# Interface changes in a nanobody designed against an Rrf2 family regulator

The target is a bacterial transcriptional regulator of the Rrf2 family, possibly a single domain of the full protein. The site spans helices and adjoining loops, and mixes charged, polar and hydrophobic side chains.

Target sequence: MKKSYIWPKLTRETAKMLSQTAMYAIKAMGFIANYGDGKPVLSRTISAEMNIPQNFLSKIMNRLVQAGYLKSIRGTNGGFMLEHDPNQVSMREIAGLFMNLDELKRCFLGLTRCDGSCSLHKEWAPIMERFEKLLENTSIKKVKINRSTSVKNLEV

Starting binder, a 122-residue nanobody: QVQLVESGGGSAQPGGSLRLSCAVSGSISRLFFMGWFRQAPGKQRELVARIYSSSGSTNYADSVKGRFTISRDNGWNTVYLQSNSLKPEDSAVYYCNVLAQASDEPFMRLYWGQGTQVTVSS

Here is the predicted structure of the unmutated complex.
């Protein structure tokens, strides 16, 4: 029995439109785009600043390199760099590496035989279309999330 | 083993048109998008147009909106770029790309063609 199938409980409880892996990938790409200053960024820095577990992040970073969105720089002062202009990399293409975005258009109630004719589907489909357009129209450059060190300094 | 081959490049005069084609071969189990990038000498490669498999929705660079149209055949074996009202600044090597999962691979990967030259004379 593979332990990867135990995680459905967490996914179901969060009811998120994006998978956890896709969210972490977008956070990592956004960090490099906004805080890397065109220089290699260490994965452990991303892990610490974006609160992403290191072993999980390592797999995400390798997948982004394999897919052609990052390059790995070896040696002292090495790390990960963007392969493309971050203004030309959308949240949609990054999310699509780690989840099936076509599943966002499935029946809201999870019916496997939904043909899209029910009244609930007619309301759900336009919402999902607008969500996908948001992902497409938002580059990873615009994903500027407060770093963990900054959040700690803003305690109330 | 997914291969992309561009064709249809060449020379054009300002205001002219070219139709680029990209033939996609190999076994694909899942397709996310097809698209076109271009790279002029001394510049970074930039997105020109993209079409998503699920919705057919498109995205265009601002520099080509209203002039270029991305399309594909019904089987998603070929993606096209109809390039109208060409300008000298459109001169570049044009690359097609595909984000897809090959049937023998466990992950989606970005595949690139070798490129086709478009030259718009001044």

All structures and binding outcomes here come from computation, and none has been measured. Each round applies its changes to the reference, meaning the best design so far. Residues are numbered sequentially along each chain, not by an antibody scheme.

## Round 1: S57R + L99Q

With S57R + L99Q, the binder is predicted to grip the target about as tightly as the starting design. In CDR2, S57 hydrogen-bonds to target R92, whereas arginine forms salt bridges with target E129, E132 and E136 but lies near the like-charged R92. In CDR3, Q99 exchanges packing against target L97 for contact with G96 and a hydrogen bond to the E93 backbone. Binder F32 also loses contact with target E93. Gains and costs may cancel, and neither change is kept.

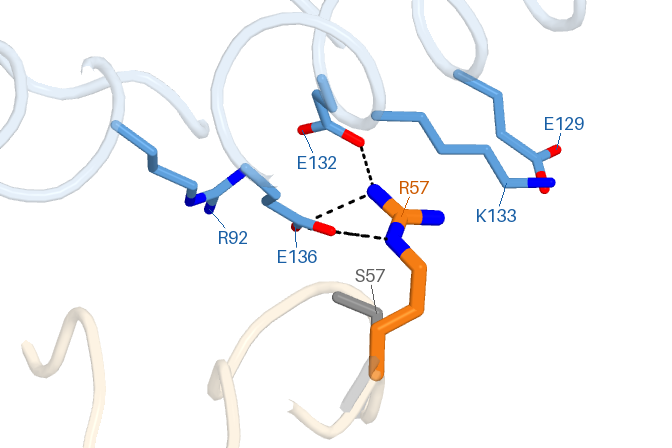
S57R beside target R92, E129, E132 and E136, with the old side chain gray, the new one orange and target residues blue. These views use one predicted model apiece and draw its polar contacts as dashes; the description keeps to bonds found in a majority of the models.

## Round 2: S55E + L99E

Against the reference, S55E + L99E ranks lower for predicted binding. Binder S55 only grazes target R92 and K105, while L99 rests against target L97. The variant cannot be placed reliably, so its contacts offer no explanation, although a carboxylate near target E93 could be unfavorable. The reference stands.

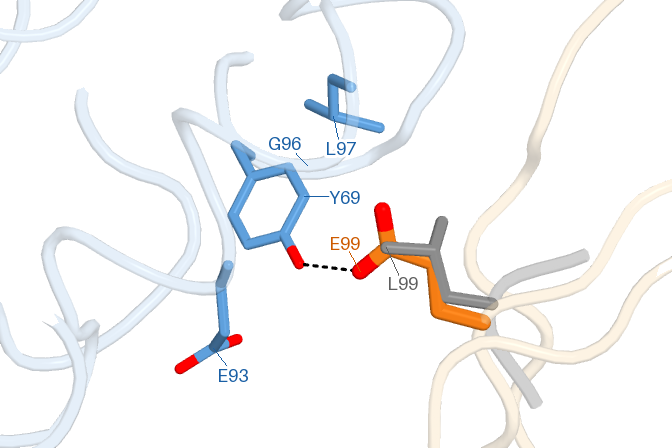
L99E with target Y69, E93, G96 and L97.

## Round 3: R30N + F32Y

Modelled binding is impaired by R30N + F32Y. In the reference CDR1, R30 has no stable partner and F32 lies against target R92, E93, G96 and L101. The variant's position on the target is uncertain, and neither change can be blamed alone. Both are dropped.

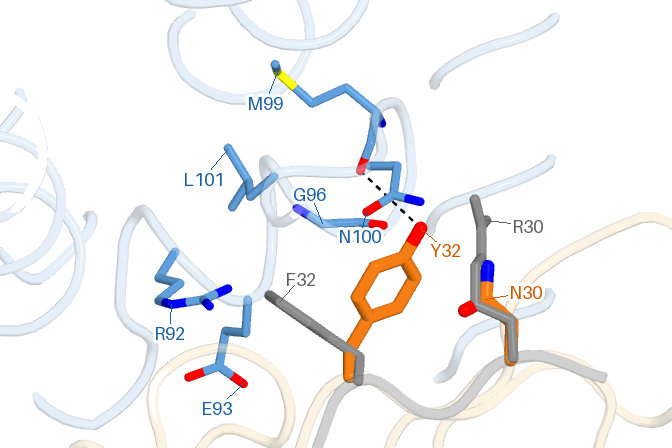
R30N + F32Y with target R92, E93, G96, N100 and L101.

## Round 4: F32N + L99Q

F32N + L99Q is predicted to enhance affinity greatly. N32 replaces the aromatic packing with a hydrogen bond to target R92. Q99 retains leucine's contact with target L97 and adds a hydrogen bond to the E93 backbone. Elsewhere, binder S55 gains a bond to target E136, and S54 loses one to target D102.

Neutral amides plausibly suit this patch of charged side chains and accessible backbone. L99Q brings no net gain alongside S57R in round 1, which hints at a role for N32, but neither change is tested alone. This variant becomes the reference.

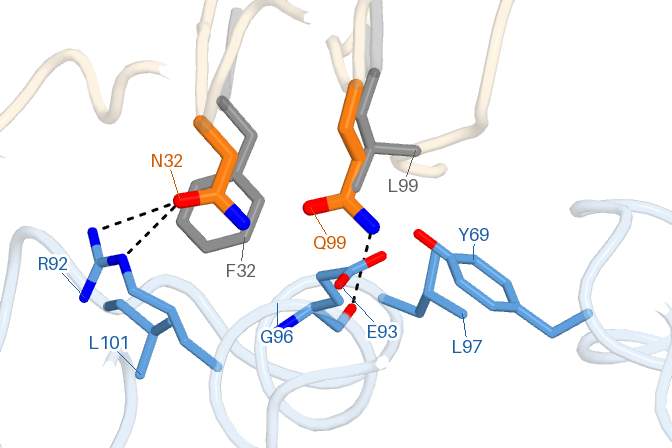
F32N + L99Q with target R92, E93, G96 and L97.

## Round 5: M108P + L110R

Once M108P + L110R is introduced, the binder is expected to hold the target about as firmly as the reference does. In CDR3, proline preserves methionine's contact with target L97. R110 still lies against target Y69, and adds hydrogen bonds to Y69, H84 and the A67 backbone, plus a salt bridge with E93. The contacts do not explain why this richer network brings no gain. The reference is retained.

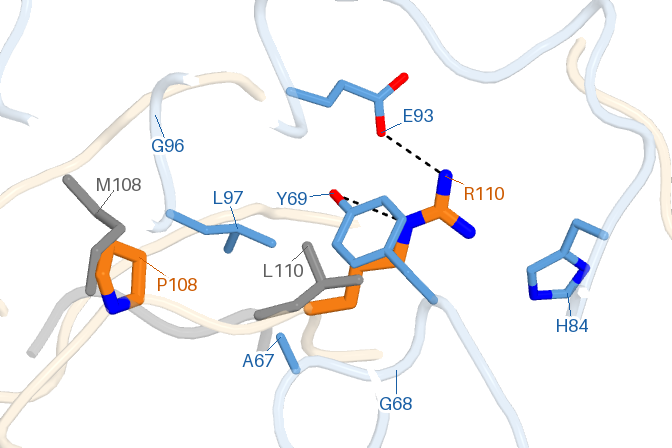
M108P + L110R with target A67, Y69, H84, E93 and L97.

## Round 6: L110E

L110E ranks below the reference for computed binding. Glutamate keeps leucine's packing against target Y69 and hydrogen-bonds to H84, but brings negative charge close to target E93. Repulsion and the cost of stripping water from a charged group may outweigh the new bond. Leucine stays.

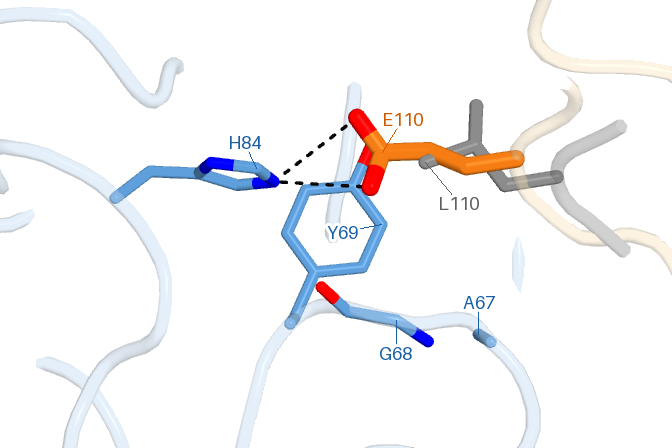
L110E with target A67, G68, Y69 and H84.

## Round 7: R50K + L110F

Predicted binding suffers with R50K + L110F. In CDR2, K50 preserves arginine's salt bridge with target E93 and its bond to the Q88 backbone, but no longer packs against E93. F110 touches target A67 as well as Y69, while binder Q99 and M108 lose contact with target L97. Either the shorter cation or the bulkier ring could disturb the fit, and both are discarded.

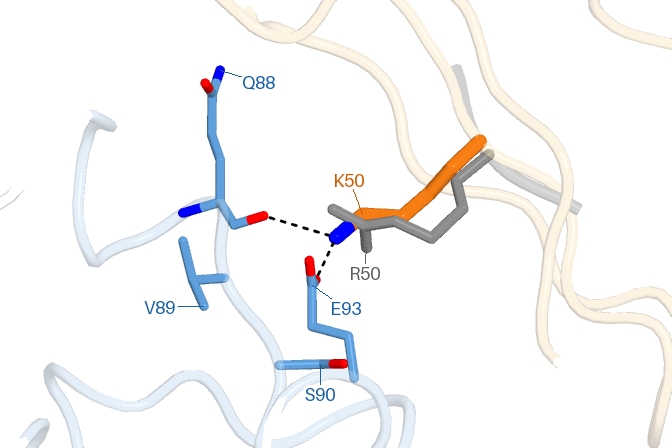
R50K with target Q88, V89, S90 and E93.

## Round 8: S57R

In the modelled complex, S57R is an affinity-enhancing change. Serine at this stage hydrogen-bonds to target E136. Arginine forms salt bridges with target E129, E132 and E136 and packs against K133, so a long cation appears to complement this acidic helix face. Unlike in round 1, it does not crowd target R92, which may explain the different result. S57R joins the reference.

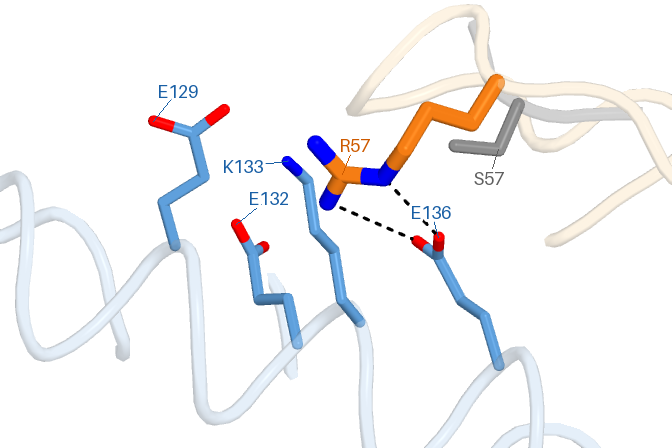
S57R with target E129, E132, K133 and E136.

## Round 9: S54G + M108A

With S54G + M108A, the binder is predicted to grip more tightly than the reference. G54 gives up serine's hydrogen bond to target R92 but keeps its backbone bond to K105, and A108 still reaches target L97. Nearby, the binder's S53 backbone bonds to target R92, R30 bonds to the target G96 backbone, and R50 packs against target E93. Smaller residues may let the loops settle, although their separate contributions are unknown. Both are carried forward.

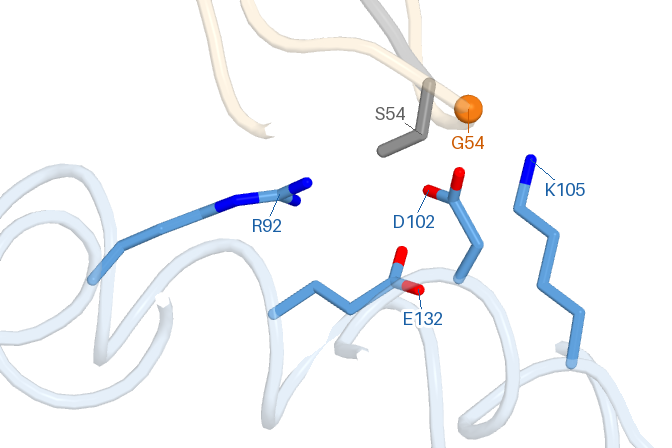
S54G with target R92, D102, K105 and E132.

## Round 10: G54D + R57S

Compared with the reference, G54D + R57S ranks lower for predicted binding. D54 gains a salt bridge with target R92 but approaches the like-charged D102. S57 trades the salt bridges to the target's acidic helix for a hydrogen bond to K133, and binder N32 loses its bonds to target R92. Round 8 suggests that removing arginine accounts for at least part of the decline. Neither change is kept.

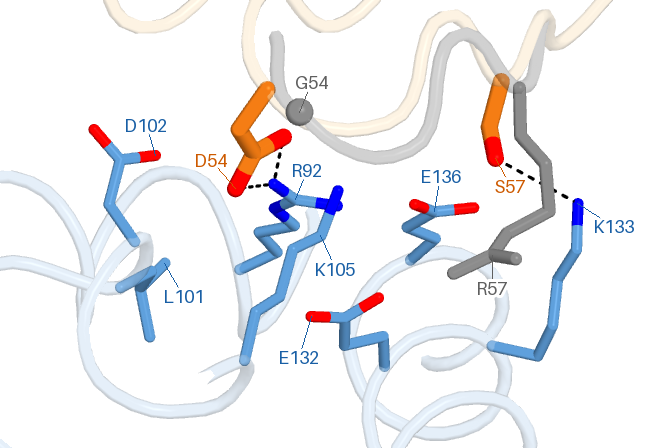
G54D + R57S with target R92, D102, E132, K133 and E136.

## Round 11: S55Y

Computed binding is impaired by S55Y. Serine's hydrogen bond to target E136 gives way to ring packing against target K105, E129 and E132. A bulky aromatic group may shield these charges from water without compensating them. The reference is unchanged.

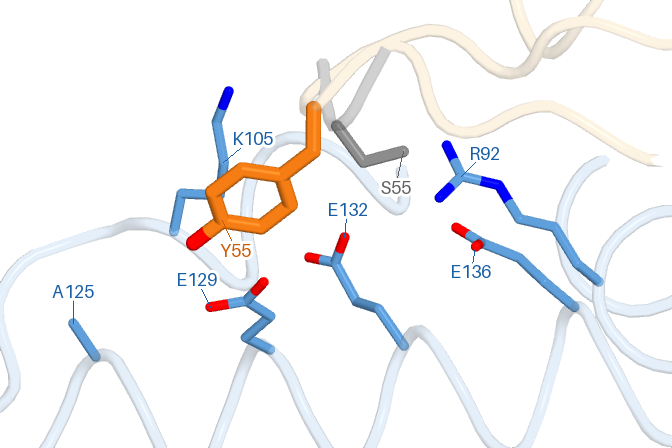
S55Y with target K105, E129, E132 and E136.

## Round 12: R109S

R109S is predicted to reduce affinity. In CDR3, arginine rests against target A67, whereas serine only brushes Q66 and A67. Since no salt bridge is involved, the long side chain probably contributes through its reach. R109 is retained.

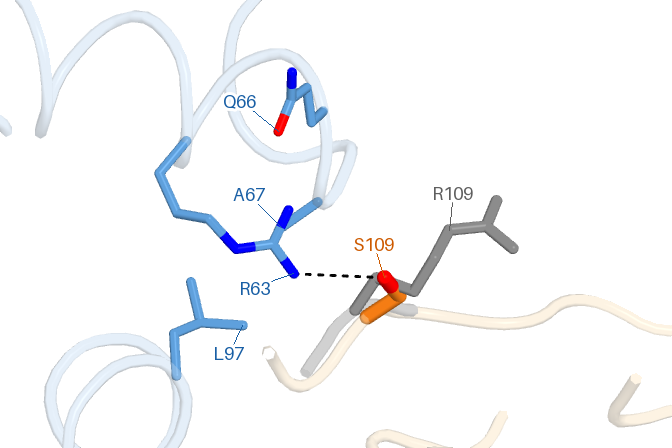
R109S with target R63, Q66, A67 and L97.

## Round 13: R30S

Once R30S is made, the binder is expected to hold the target more loosely than the reference does. R30, initially without a partner, now hydrogen-bonds to the backbone of target G96 and M99 and lies against N100. Serine appears too short to maintain these contacts, and the binder's S53 backbone also loses its bond to target R92. The change is dropped.

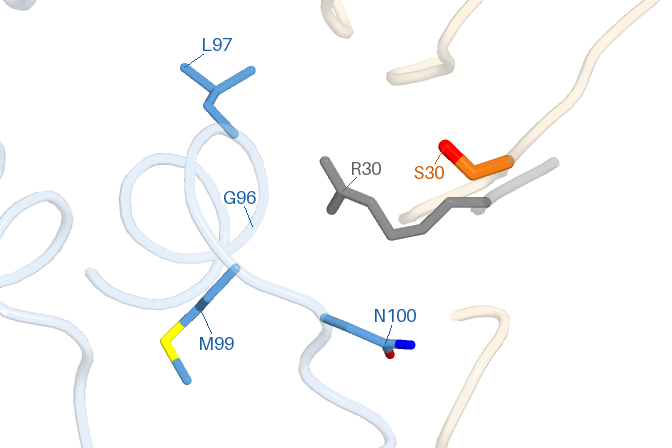
R30S with target G96, L97, M99 and N100.

## Round 14: R30V + R109Q

R30V + R109Q ranks far below the reference for modelled binding. V30 still touches target N100, but its side chain cannot donate arginine's hydrogen bonds. Q109 leaves target A67 and scarcely meets L97. Binder N32 and S53 lose their bonds to target R92, although N32 gains one to the G96 backbone. Weakening CDR1 and CDR3 together may explain the large decline. Both arginines stay.

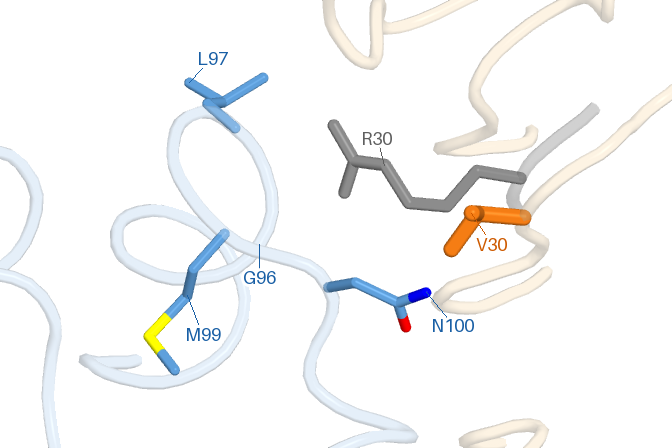
R30V with target G96, L97, M99 and N100.

## Round 15: S55A + T58A

Predicted binding is improved by S55A + T58A. A55 loses serine's bond to target E136, and binder position 58 has no persistent target contact before or after. Binder S53 now bonds to target R92 through its side chain instead of its backbone, and the G54 backbone bonds to target D102. The alanines make no contacts that explain the gain, which may come from an adjustment of CDR2. Both enter the reference.

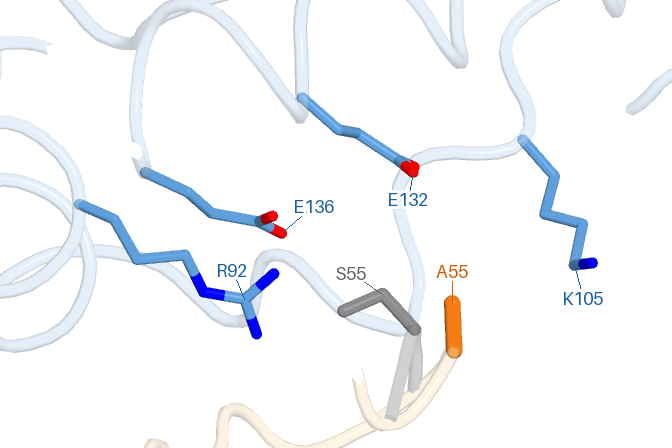
S55A with target R92, K105, E132 and E136.

## Round 16: L110R

In the modelled complex, L110R is an affinity-reducing change. Leucine packs against target Y69 and H84, and its backbone bonds to that of A67. Arginine keeps the Y69 contact and hydrogen-bonds to H84, but the backbone bond disappears, as does the packing of binder R109 against target A67. The salt bridge to target E93 seen in round 5 is absent, perhaps leaving these losses uncompensated. Leucine is retained.

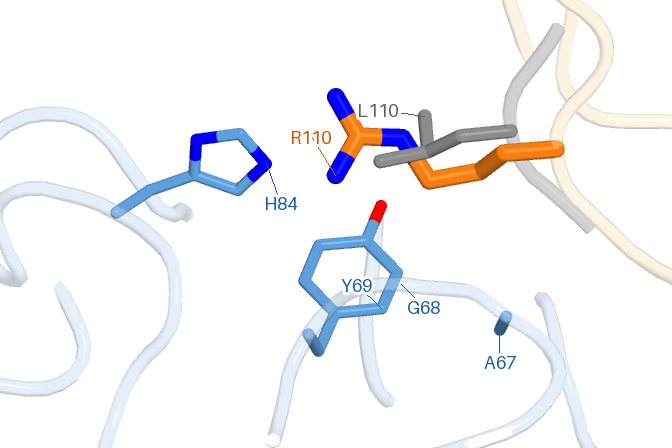
L110R with target A67, G68, Y69 and H84.

## The final design and what the target favors

The best design comes from round 15 and carries F32N + S54G + S55A + S57R + T58A + L99Q + M108A. It is predicted to bind far better than the starting design, and its interface is modelled with confidence.

Final sequence: QVQLVESGGGSAQPGGSLRLSCAVSGSISRLNFMGWFRQAPGKQRELVARIYSGAGRANYADSVKGRFTISRDNGWNTVYLQSNSLKPEDSAVYYCNVQAQASDEPFARLYWGQGTQVTVSS

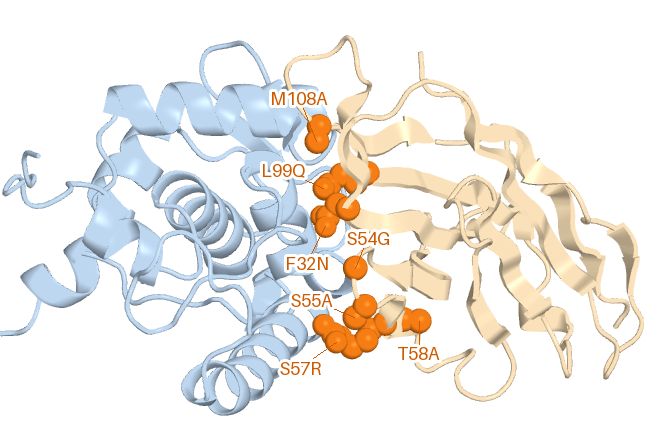
The whole final complex, with the target pale blue, the binder pale orange and side chains that differ from the start as orange spheres.

At the center of the site, the predictions favor neutral amides at binder positions 32 and 99, supported as a pair, which bond to target R92 and the E93 backbone. Around them, they favor arginines: R57 against target E129, E132 and E136, R30 reaching the target backbone at G96 and M99, and R109 resting on target A67. Binder R50 also bridges to target E93, although its contribution is never isolated. At binder position 110, no tested replacement improves on leucine against target Y69 and H84. Small residues are favored at binder positions 54, 55, 58 and 108, on evidence from paired changes.

The predictions argue against shortening the arginines at binder positions 30, 57 and 109, placing a bulky ring at 55, or introducing a charge at 110 on its own. Acidic side chains near target E93 or D102 also accompany weaker predicted binding. Added contacts do not reliably help, so each change is best judged together with its effects on neighboring residues.